# A nanobody against a cupin domain protein

The target, a cupin domain-containing protein from Alteromonadales: MLKKQNLFGQIPADLTVEVFDILYQKHGVTIERIVSNGQSSPEQGWYQQSHDEWVIVLQGSASLGFETEDDVQLAAGEHILIPSMMKHKVVTTSSNPPTIWLAVHVNNPAGCCADNADGTAL

The starting nanobody: QVQLQESGGGLVQAGGSLRLSCAASGTDISYLDMGWYRQAPGKQREWVAGISPDGLTTYADFVKGRFTISRDNAKNTVFLQMNSLKPEDTAVYYCNRETIFPGGGGLPWGKGTQVTVSS

Co-folded model of the target and the binder:
Amino acid sequence: MLKKQNLFGQIPADLTVEVFDILYQKHGVTIERIVSNGQSSPEQGWYQQSHDEWVIVLQGSASLGFETEDDVQLAAGEHILIPSMMKHKVVTTSSNPPTIWLAVHVNNPAGCCADNADGTAL
Amino acid sequence: QVQLQESGGGLVQAGGSLRLSCAASGTDISYLDMGWYRQAPGKQREWVAGISPDGLTTYADFVKGRFTISRDNAKNTVFLQMNSLKPEDTAVYYCNRETIFPGGGGLPWGKGTQVTVSS
């Protein structure tokens, strides 16, 4: 049975920590809603990950920091792809209204293994 | 409540091996991209290795060939097999989720497990 849902619906009342909801996860793709309320990354340096992450701000605003790039401001409707291994952190998230994000994690989008270094077809 | 508990550290001679474990409770990490990180005194925390929900692994250059990340989703646990250890591997080792949100609302950081490599 098809089930319609609303990303702006059922926002938790307690947002003392960010809330994560996995919406879909198959075939190397994870789609997730995040609700932030003023939280940001700690000052302990940069974060790094082994996969691409695409994110959009659906409500509120946020700022992302990068080691060798300028900070990026995201308002509602704005999105960015953070490539694998790019050092990053969350500098700010809004709180009135809370920030609602949609994130897509991509680990193996073709469903297939390693590239063949000698150019042989897969 | 969500907790991550790292274990398996200790004192080992250079060239030795250790196997770290990261057990999660209060959440199912089998669907998450998980990573190992380390922090030496006076340095920033740095990424060591990552593993996807379906077992795809990636490693930092300084690790190359010495460490192996793995997961046992039935035990809600991630592992780091560390071989050919060097004194510069001395650090507190942590696991956490690989996401852009690790400090703000990802999984809470555990206490870590101390690895000390003597020459």
């Amino acid at each position: 049975m098809l089930k319609k849902q609303n990303l702006f619906g059922q926002i938790p009342a307690d947002l003392t920590v960010e809330v994560f909801d996995i919406l879909y996860q198959k075939h190397g793709v994870t789609i997730e809603r995040i609700v932030s309320n003023g939280q940001s990354s700690p000052e302990q340096g940069w974060y790094q990950q082994s996969h691409d992450e695409w994110v959009i701000v659906l409500q509120g605003s946020a700022s992302l920091g990068f080691e060798t790039e300028d900070d990026v401001q995201l308002a509602a409707g704005e999105h960015i792809l953070i490539p694998s291994m790019m050092k990053h952190k969350v500098v700010t998230t809004s709180s009135n209204p809370p920030t609602i994000w949609l994130a897509v994690h991509v680990n193996n989008p073709a469903g297939c293994c390693a590239d063949n270094a000698d150019g042989t077809a897969l | 409540q969500v907790q991550l508990q790292e274990s398996g550290g200790g004192l080992v001679q250079a060239g030795g091996s250790l196997r770290l474990s990261c057990a999660a409770s209060g959440t199912d990490i089998s669907y998450l991209d998980m990573g190992w990180y380390r922090q030496a005194p006076g340095k920033q925390r740095e990424w060591v290795a990552g593993i996807s929900p379906d077992g795809l692994t990636t490693y930092a250059d300084f690790v190359k060939g010495r460490f192996t990340i793995s997961r046992d989703n039935a035990k809600n646990t991630v592992f780091l097999q560390m071989n050919s250890l060097k004194p510069e591997d001395t650090a507190v080792y942590y696991c956490n989720r690989e996401t852009i949100f690790p400090g703000g609302g990802g999984l809470p950081w555990g206490k870590g497990t101390q690895v000390t490599v003597s020459s």

The site combines the target's β-strands with neighboring loops. At the start, the nanobody's CDR3 lies against hydrophobic target residues such as F20, I34 and I82, with its R97 forming a salt bridge to the target's E32. CDR1 meets the target's Q25 and H51.

All structures and binding outcomes here come from computation, not measurement. Residues are numbered sequentially along each chain, without an antibody numbering scheme. Mutations are always in the nanobody, and each trial is compared with the working design, the best so far.

## CDR1 and the tip of CDR3

What does D33L do in CDR1, where the aspartate hydrogen-bonds to and rests against the target's H51? Predicted affinity decreases, and the starting design stays. The variant has no reliable pose, so the cause is uncertain, though leucine may fit poorly beside the histidine.

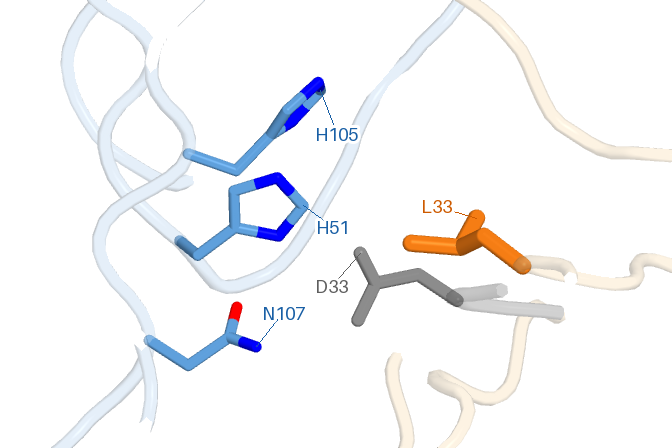
D33L near the target's H51, H105 and N107, with the old side chain gray, the new one orange and target residues blue. Dashes in these pictures mark polar contacts in a single prediction; a bond that most other predictions lack is treated as absent in the text.

How does I100M+P102S fare in CDR3? I100 contacts the target's E53, V55, I82 and H88, with backbone hydrogen bonds to Q49 and E53, while P102 lies on the target's Y47. The pair is computed to be favorable and becomes the working design. In a shifted pose, M100 fits among the target's Y47, L64, I82, H88 and V90, and its backbone bonds to S41. S102 hydrogen-bonds to the target's E18 and touches F20. Flexible methionine plausibly suits this pocket, but either mutation could be responsible.

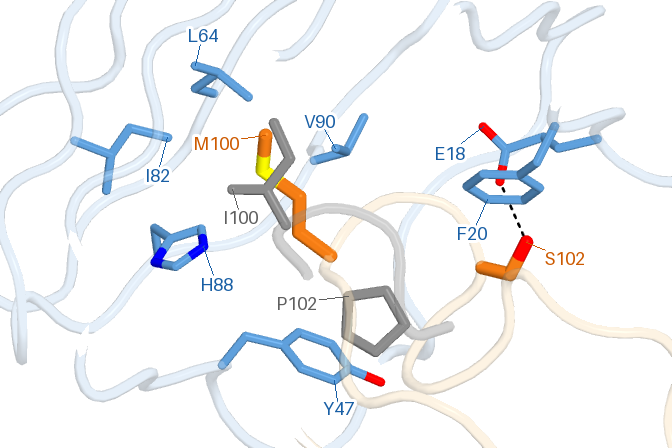
I100M+P102S with the target's E18, F20, Y47, L64, I82, H88 and V90.

What about D33T, with the aspartate still hydrogen-bonded to the target's H51? Predicted affinity is essentially unchanged, and the mutation is set aside. Threonine only grazes the target's Q49 and H51, suggesting that the bond matters little in this pose.

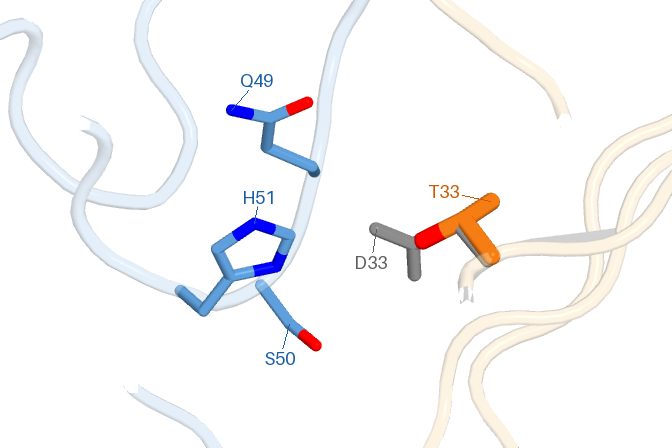
D33T beside the target's Q49, S50 and H51.

## Around the target's S50 and its hydrophobic patch

What follows from P53L in CDR2, where proline just brushes the target's N107? The variant is about as likely to bind, by the model, and is not kept. Leucine rests on the target's H51 and N107, and a shift brings the nanobody's Y31 to the target's K26, H27 and V29. These added contacts do not explain the flat result.

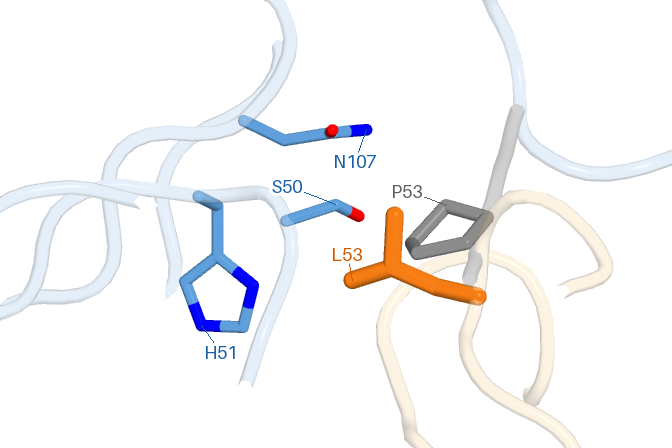
P53L with the target's S50, H51 and N107.

How does F101D fare, replacing a CDR3 ring nestled against the target's F20, I34, V90 and W101? Predicted affinity decreases sharply, so F101 stays. No dependable pose emerges. Aspartate probably gives up the hydrophobic packing and would be costly to bury among nonpolar side chains.

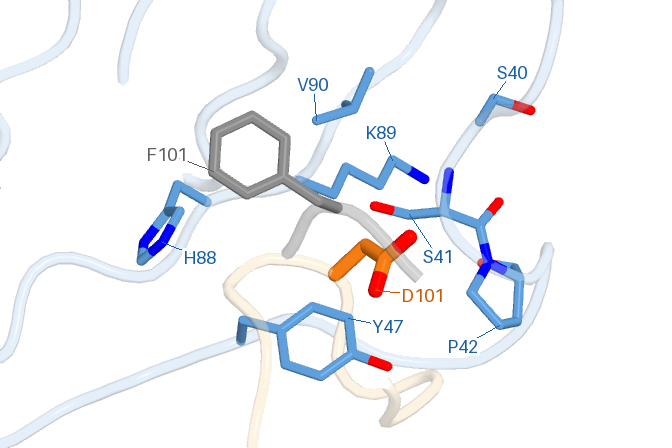
F101D laid onto the earlier design's pose, with the target's S40, S41, P42, Y47, H88, K89 and V90.

What happens with L32Y+D54N+G103S, one mutation in each CDR? L32 skims the target's Q25, D54 skims its S50, N108 and A110, and G103 makes a backbone hydrogen bond to its Y47. This variant is more likely to bind, by the model, and all three carry forward. Y32 hydrogen-bonds to the target's Q25 and N54 to its S50, while S103 has no lasting contact. The pose shifts, bringing the nanobody's Y31 to the target's K26 and H27. The new polar contacts may help, though their contributions cannot be separated.

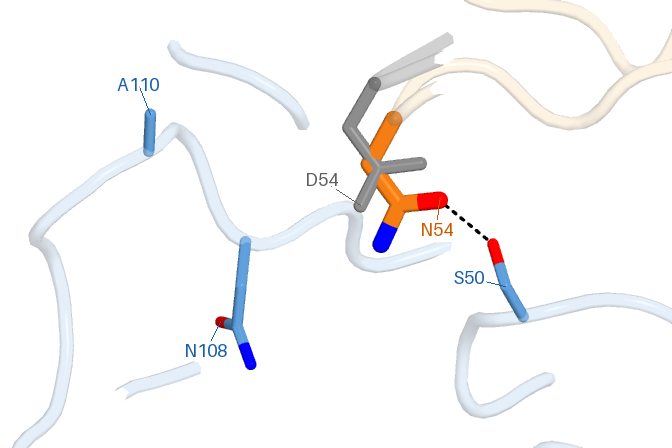
D54N with the target's S50, N108 and A110.

What does S52H+P53I do, given that S52 hydrogen-bonds to the target's S50 and P53 now rests on its N107? The pair is computed to be neutral and is dropped. H52 bonds to the backbone of the target's Q48 and lies against M85, while I53 makes only glancing contact. As the pose moves, the nanobody's Y31 and N54 lose bonds to the target's N107 and S50, respectively. Gains and losses may cancel.

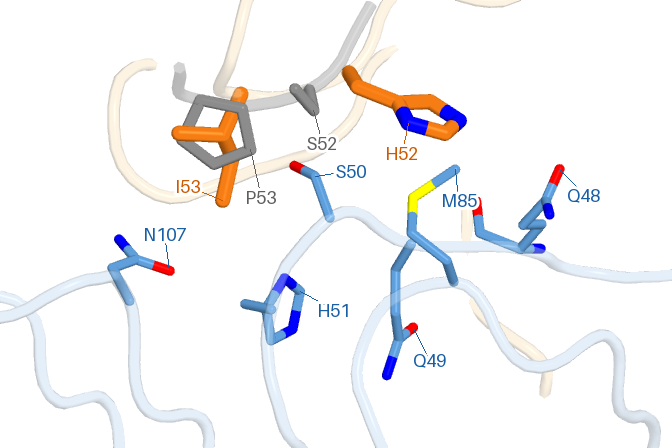
S52H+P53I with the target's Q48, Q49, S50, H51, M85 and N107.

## CDR1 and CDR2 along the rim

How does Y32R compare, where tyrosine hydrogen-bonds to the target's Q25? It is computed to be strongly unfavorable, and Y32 remains. Arginine merely grazes the target's I22, and in the altered pose the nanobody's Y31 leaves the target's K26, H27 and G28. Tyrosine seems to help position its neighbor as well as making its own bond.

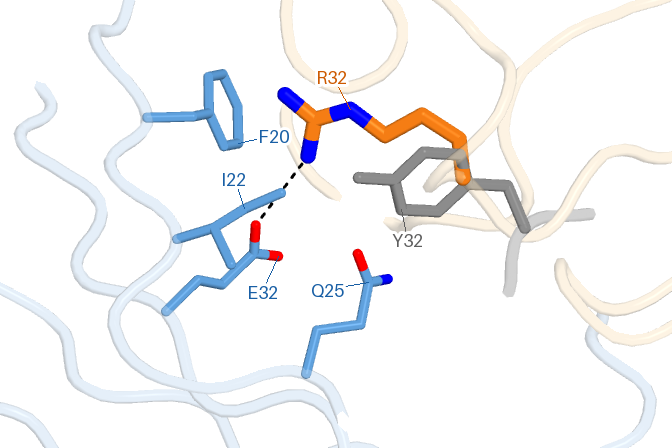
Y32R with the target's F20, I22, Q25 and E32.

What does P53L do in the present working design, with proline resting on the target's N107? Predicted affinity increases, and L53 is adopted. Leucine spans the target's H51 and N107, although the nanobody's Y31 loses a backbone bond to that asparagine. Wider packing may help, but leucine had the same partners when it was neutral, so its value apparently depends on the surrounding mutations.

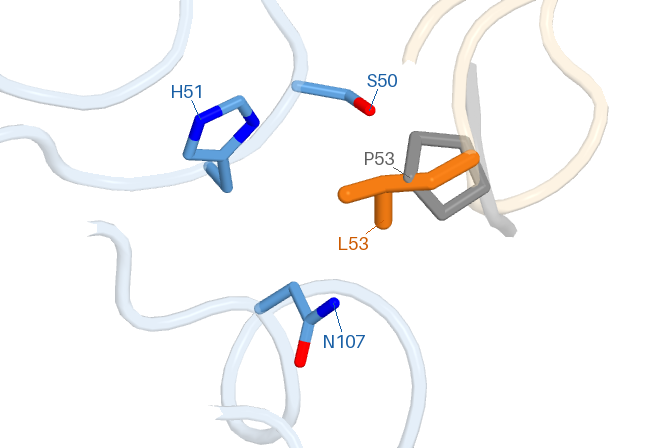
P53L beside the target's S50, H51 and N107.

What comes of Y31A+G104T? Y31 covers the target's Q25, K26, G28 and V29 and hydrogen-bonds to the H27 backbone, whereas G104 has no stable partner. The variant is less likely to bind, by the model, and is discarded. A31 reaches only the target's Q25, and T104 brushes its V17. Losing the broad ring is the likelier cause, though the pair leaves that open.

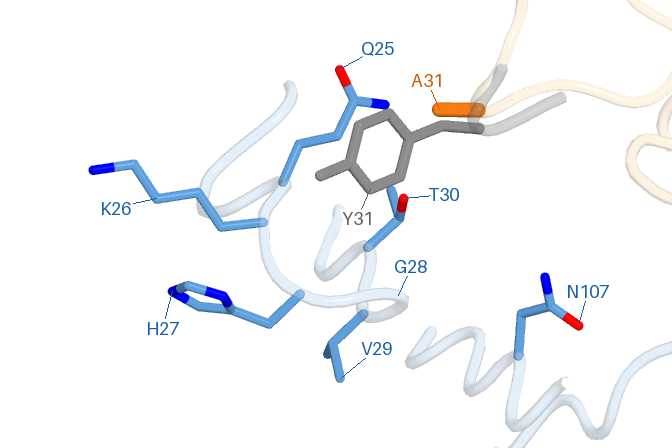
Y31A with the target's Q25, K26, H27, G28, V29, T30 and N107.

How does D33V+S52D+G105M fare? D33 by now only skims the target's Q49 and H51, S52 hydrogen-bonds to its S50, and G105 makes no regular contact. The combination is computed to be favorable and becomes the working design. D52 bonds to both the side chain and backbone of the target's S50, as a carboxylate readily can. V33 remains peripheral, M105 grazes the target's E18 and F20, and the nanobody's T99 settles onto that phenylalanine. The extra bond is a plausible contributor, but is not tested alone.

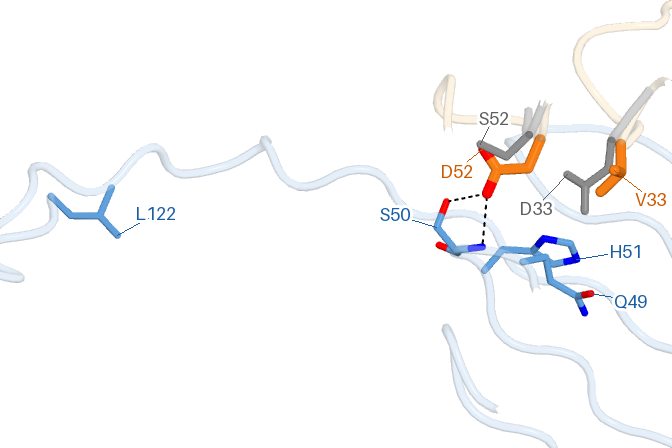
S52D+D33V with the target's Q49, S50, H51 and L122.

## The flanks of CDR3 and CDR2

What does E98F do, where glutamate lies against the target's Y47? Predicted affinity increases, and F98 is retained. It has the same partner, and an aromatic ring probably suits a tyrosine surface better than a charged group does. The nanobody's R97 and S103 also gain packing on the target's F20 and E18, respectively.

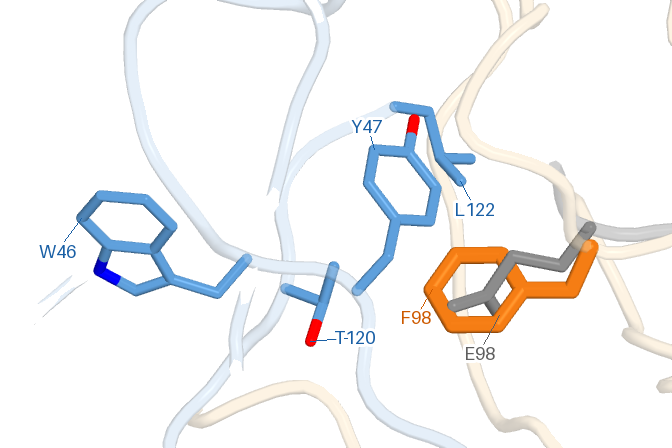
E98F with the target's W46, Y47, T120 and L122.

What about L56A, shortening a CDR2 side chain that leans on the target's M85? The variant is much less likely to bind, by the model, so L56 stays. Alanine holds no contact, and CDR3 trades some packing for hydrogen bonds to the target's S40 and Y47. The leucine–methionine contact appears to be an important hydrophobic support.

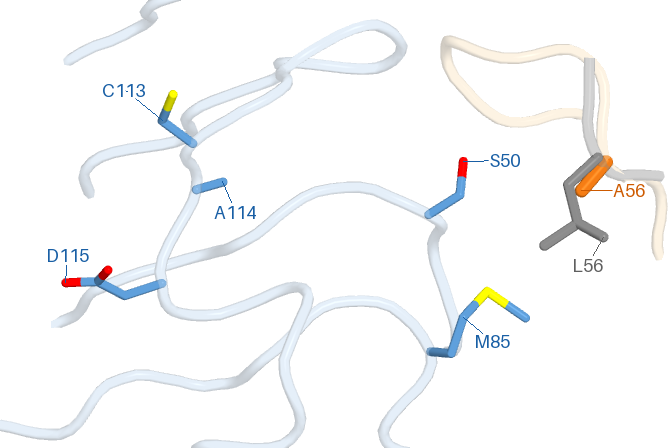
L56A with the target's S50, M85, C113, A114 and D115.

How does T58V fare, at a CDR2 position with no consistent target contact? Predicted affinity holds level, and threonine is kept. Valine finds no partner either, which probably explains why swapping a hydroxyl for a methyl matters so little.

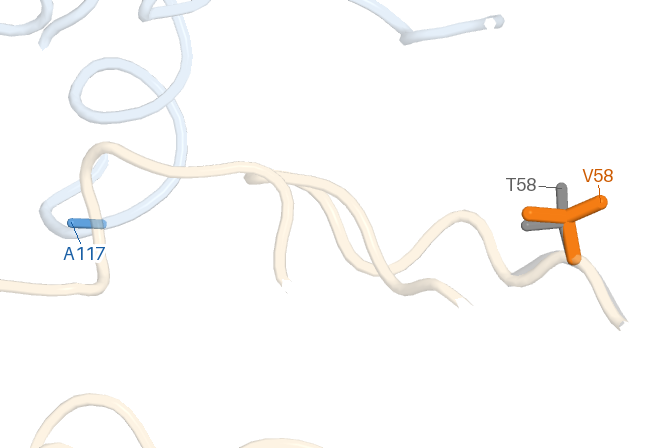
T58V with the target's A117.

## The target's Q25 and E18 edges

What happens with D28G+Y32V+G104H? D28 skims the target's Q25, Y32 hydrogen-bonds to it, and G104 now brushes the target's V17, E18 and F20. Predicted affinity falls steeply, and none is kept. H104 rests on the target's V17, but G28 and V32 make no lasting contact, and the nanobody's Y31 loses the target's K26, H27 and V29. New contacts in CDR2 and CDR3 do not compensate. The resemblance to Y32R points toward the missing tyrosine, without isolating it.

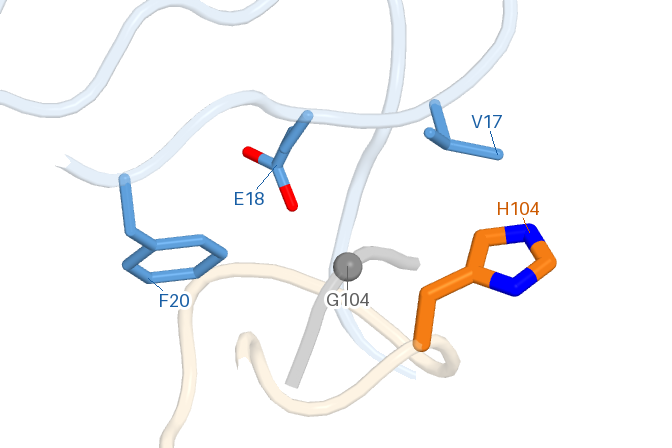
G104H with the target's V17, E18 and F20.

What does D52S+S103G do, restoring two starting residues? D52 bonds to the target's S50, and S103 now lies against its V17, E18 and Q39, hydrogen-bonding to the side chain and backbone of E18. The pair is computed to be highly unfavorable and is rejected. No trustworthy pose remains. Weakening two polar anchors is a reasonable explanation, and glycine may also loosen CDR3, but either mutation could dominate.

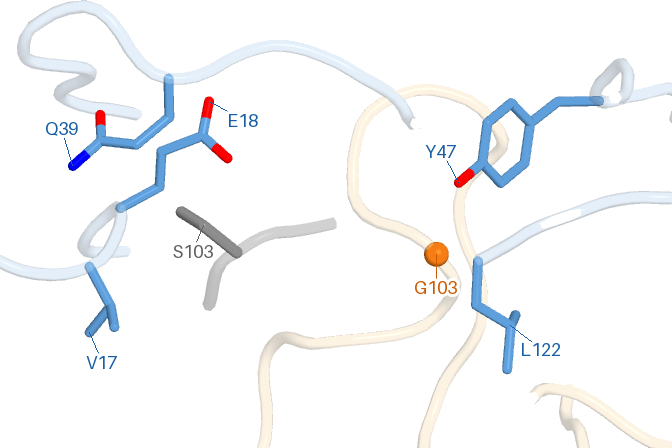
S103G laid onto the earlier design's pose, with the target's V17, E18, Q39, Y47 and L122.

How does Y31R fare, replacing the ring that spans the target's Q25 to V29? The variant is far less likely to bind, by the model, and Y31 stays. Like alanine, arginine keeps only the target's Q25, and the nanobody's R97 and S103 lose packing too. Length alone apparently cannot replace a flat ring with a hydroxyl, and positive charge may sit poorly near the target's K26.

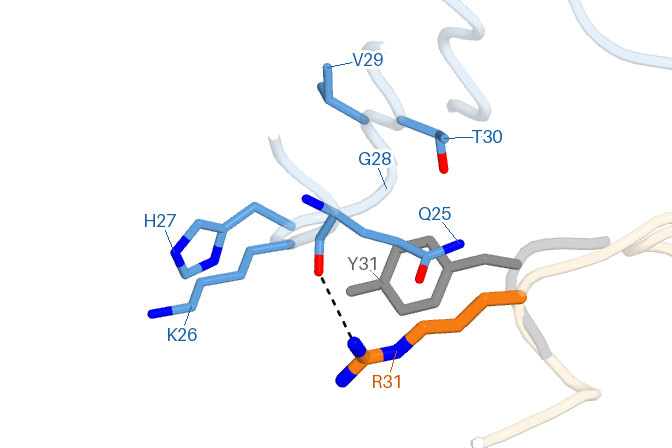
Y31R with the target's Q25, K26, H27, G28, V29 and T30.

## What this target wants

The best design carries L32Y+D33V+S52D+P53L+D54N+E98F+I100M+P102S+G103S+G105M. It has a confidently modelled interface and is predicted to be far more likely to bind than the start.

Its sequence: QVQLQESGGGLVQAGGSLRLSCAASGTDISYYVMGWYRQAPGKQREWVAGIDLNGLTTYADFVKGRFTISRDNAKNTVFLQMNSLKPEDTAVYYCNRFTMFSSGMGLPWGKGTQVTVSS

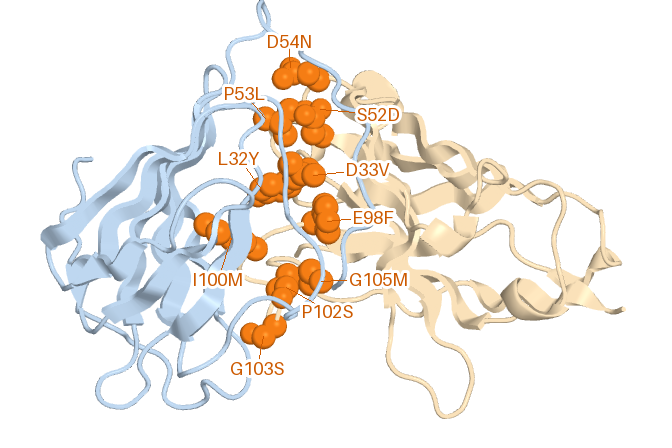
The whole final complex, with the target pale blue, the nanobody pale orange and side chains that differ from the start as orange spheres.

The predictions favor a hydrophobic CDR3 center: F101 on the target's F20, I34, V90 and W101, M100 beside its L64 and H88, and aromatic F98 on its Y47. R97 retains its salt bridge to the target's E32, though it was never varied.

At the rim, they favor tyrosines at nanobody positions 31 and 32 for the target's Q25 to V29, and leucines at 53 and 56 for its H51, N107 and M85. Compact hydrogen-bonding residues appear to suit the polar edges, with D52 and N54 at the target's S50, and S102 and S103 at its E18. These four, like M100, were introduced only in combinations.

The predictions argue against aspartate at nanobody position 101, arginine at 31 or 32, alanine at 56, and reverting 52 and 103 together. Position 58 tolerates valine, and position 33 accepts threonine or valine in later designs, although leucine there is computed to be unfavorable in the starting one.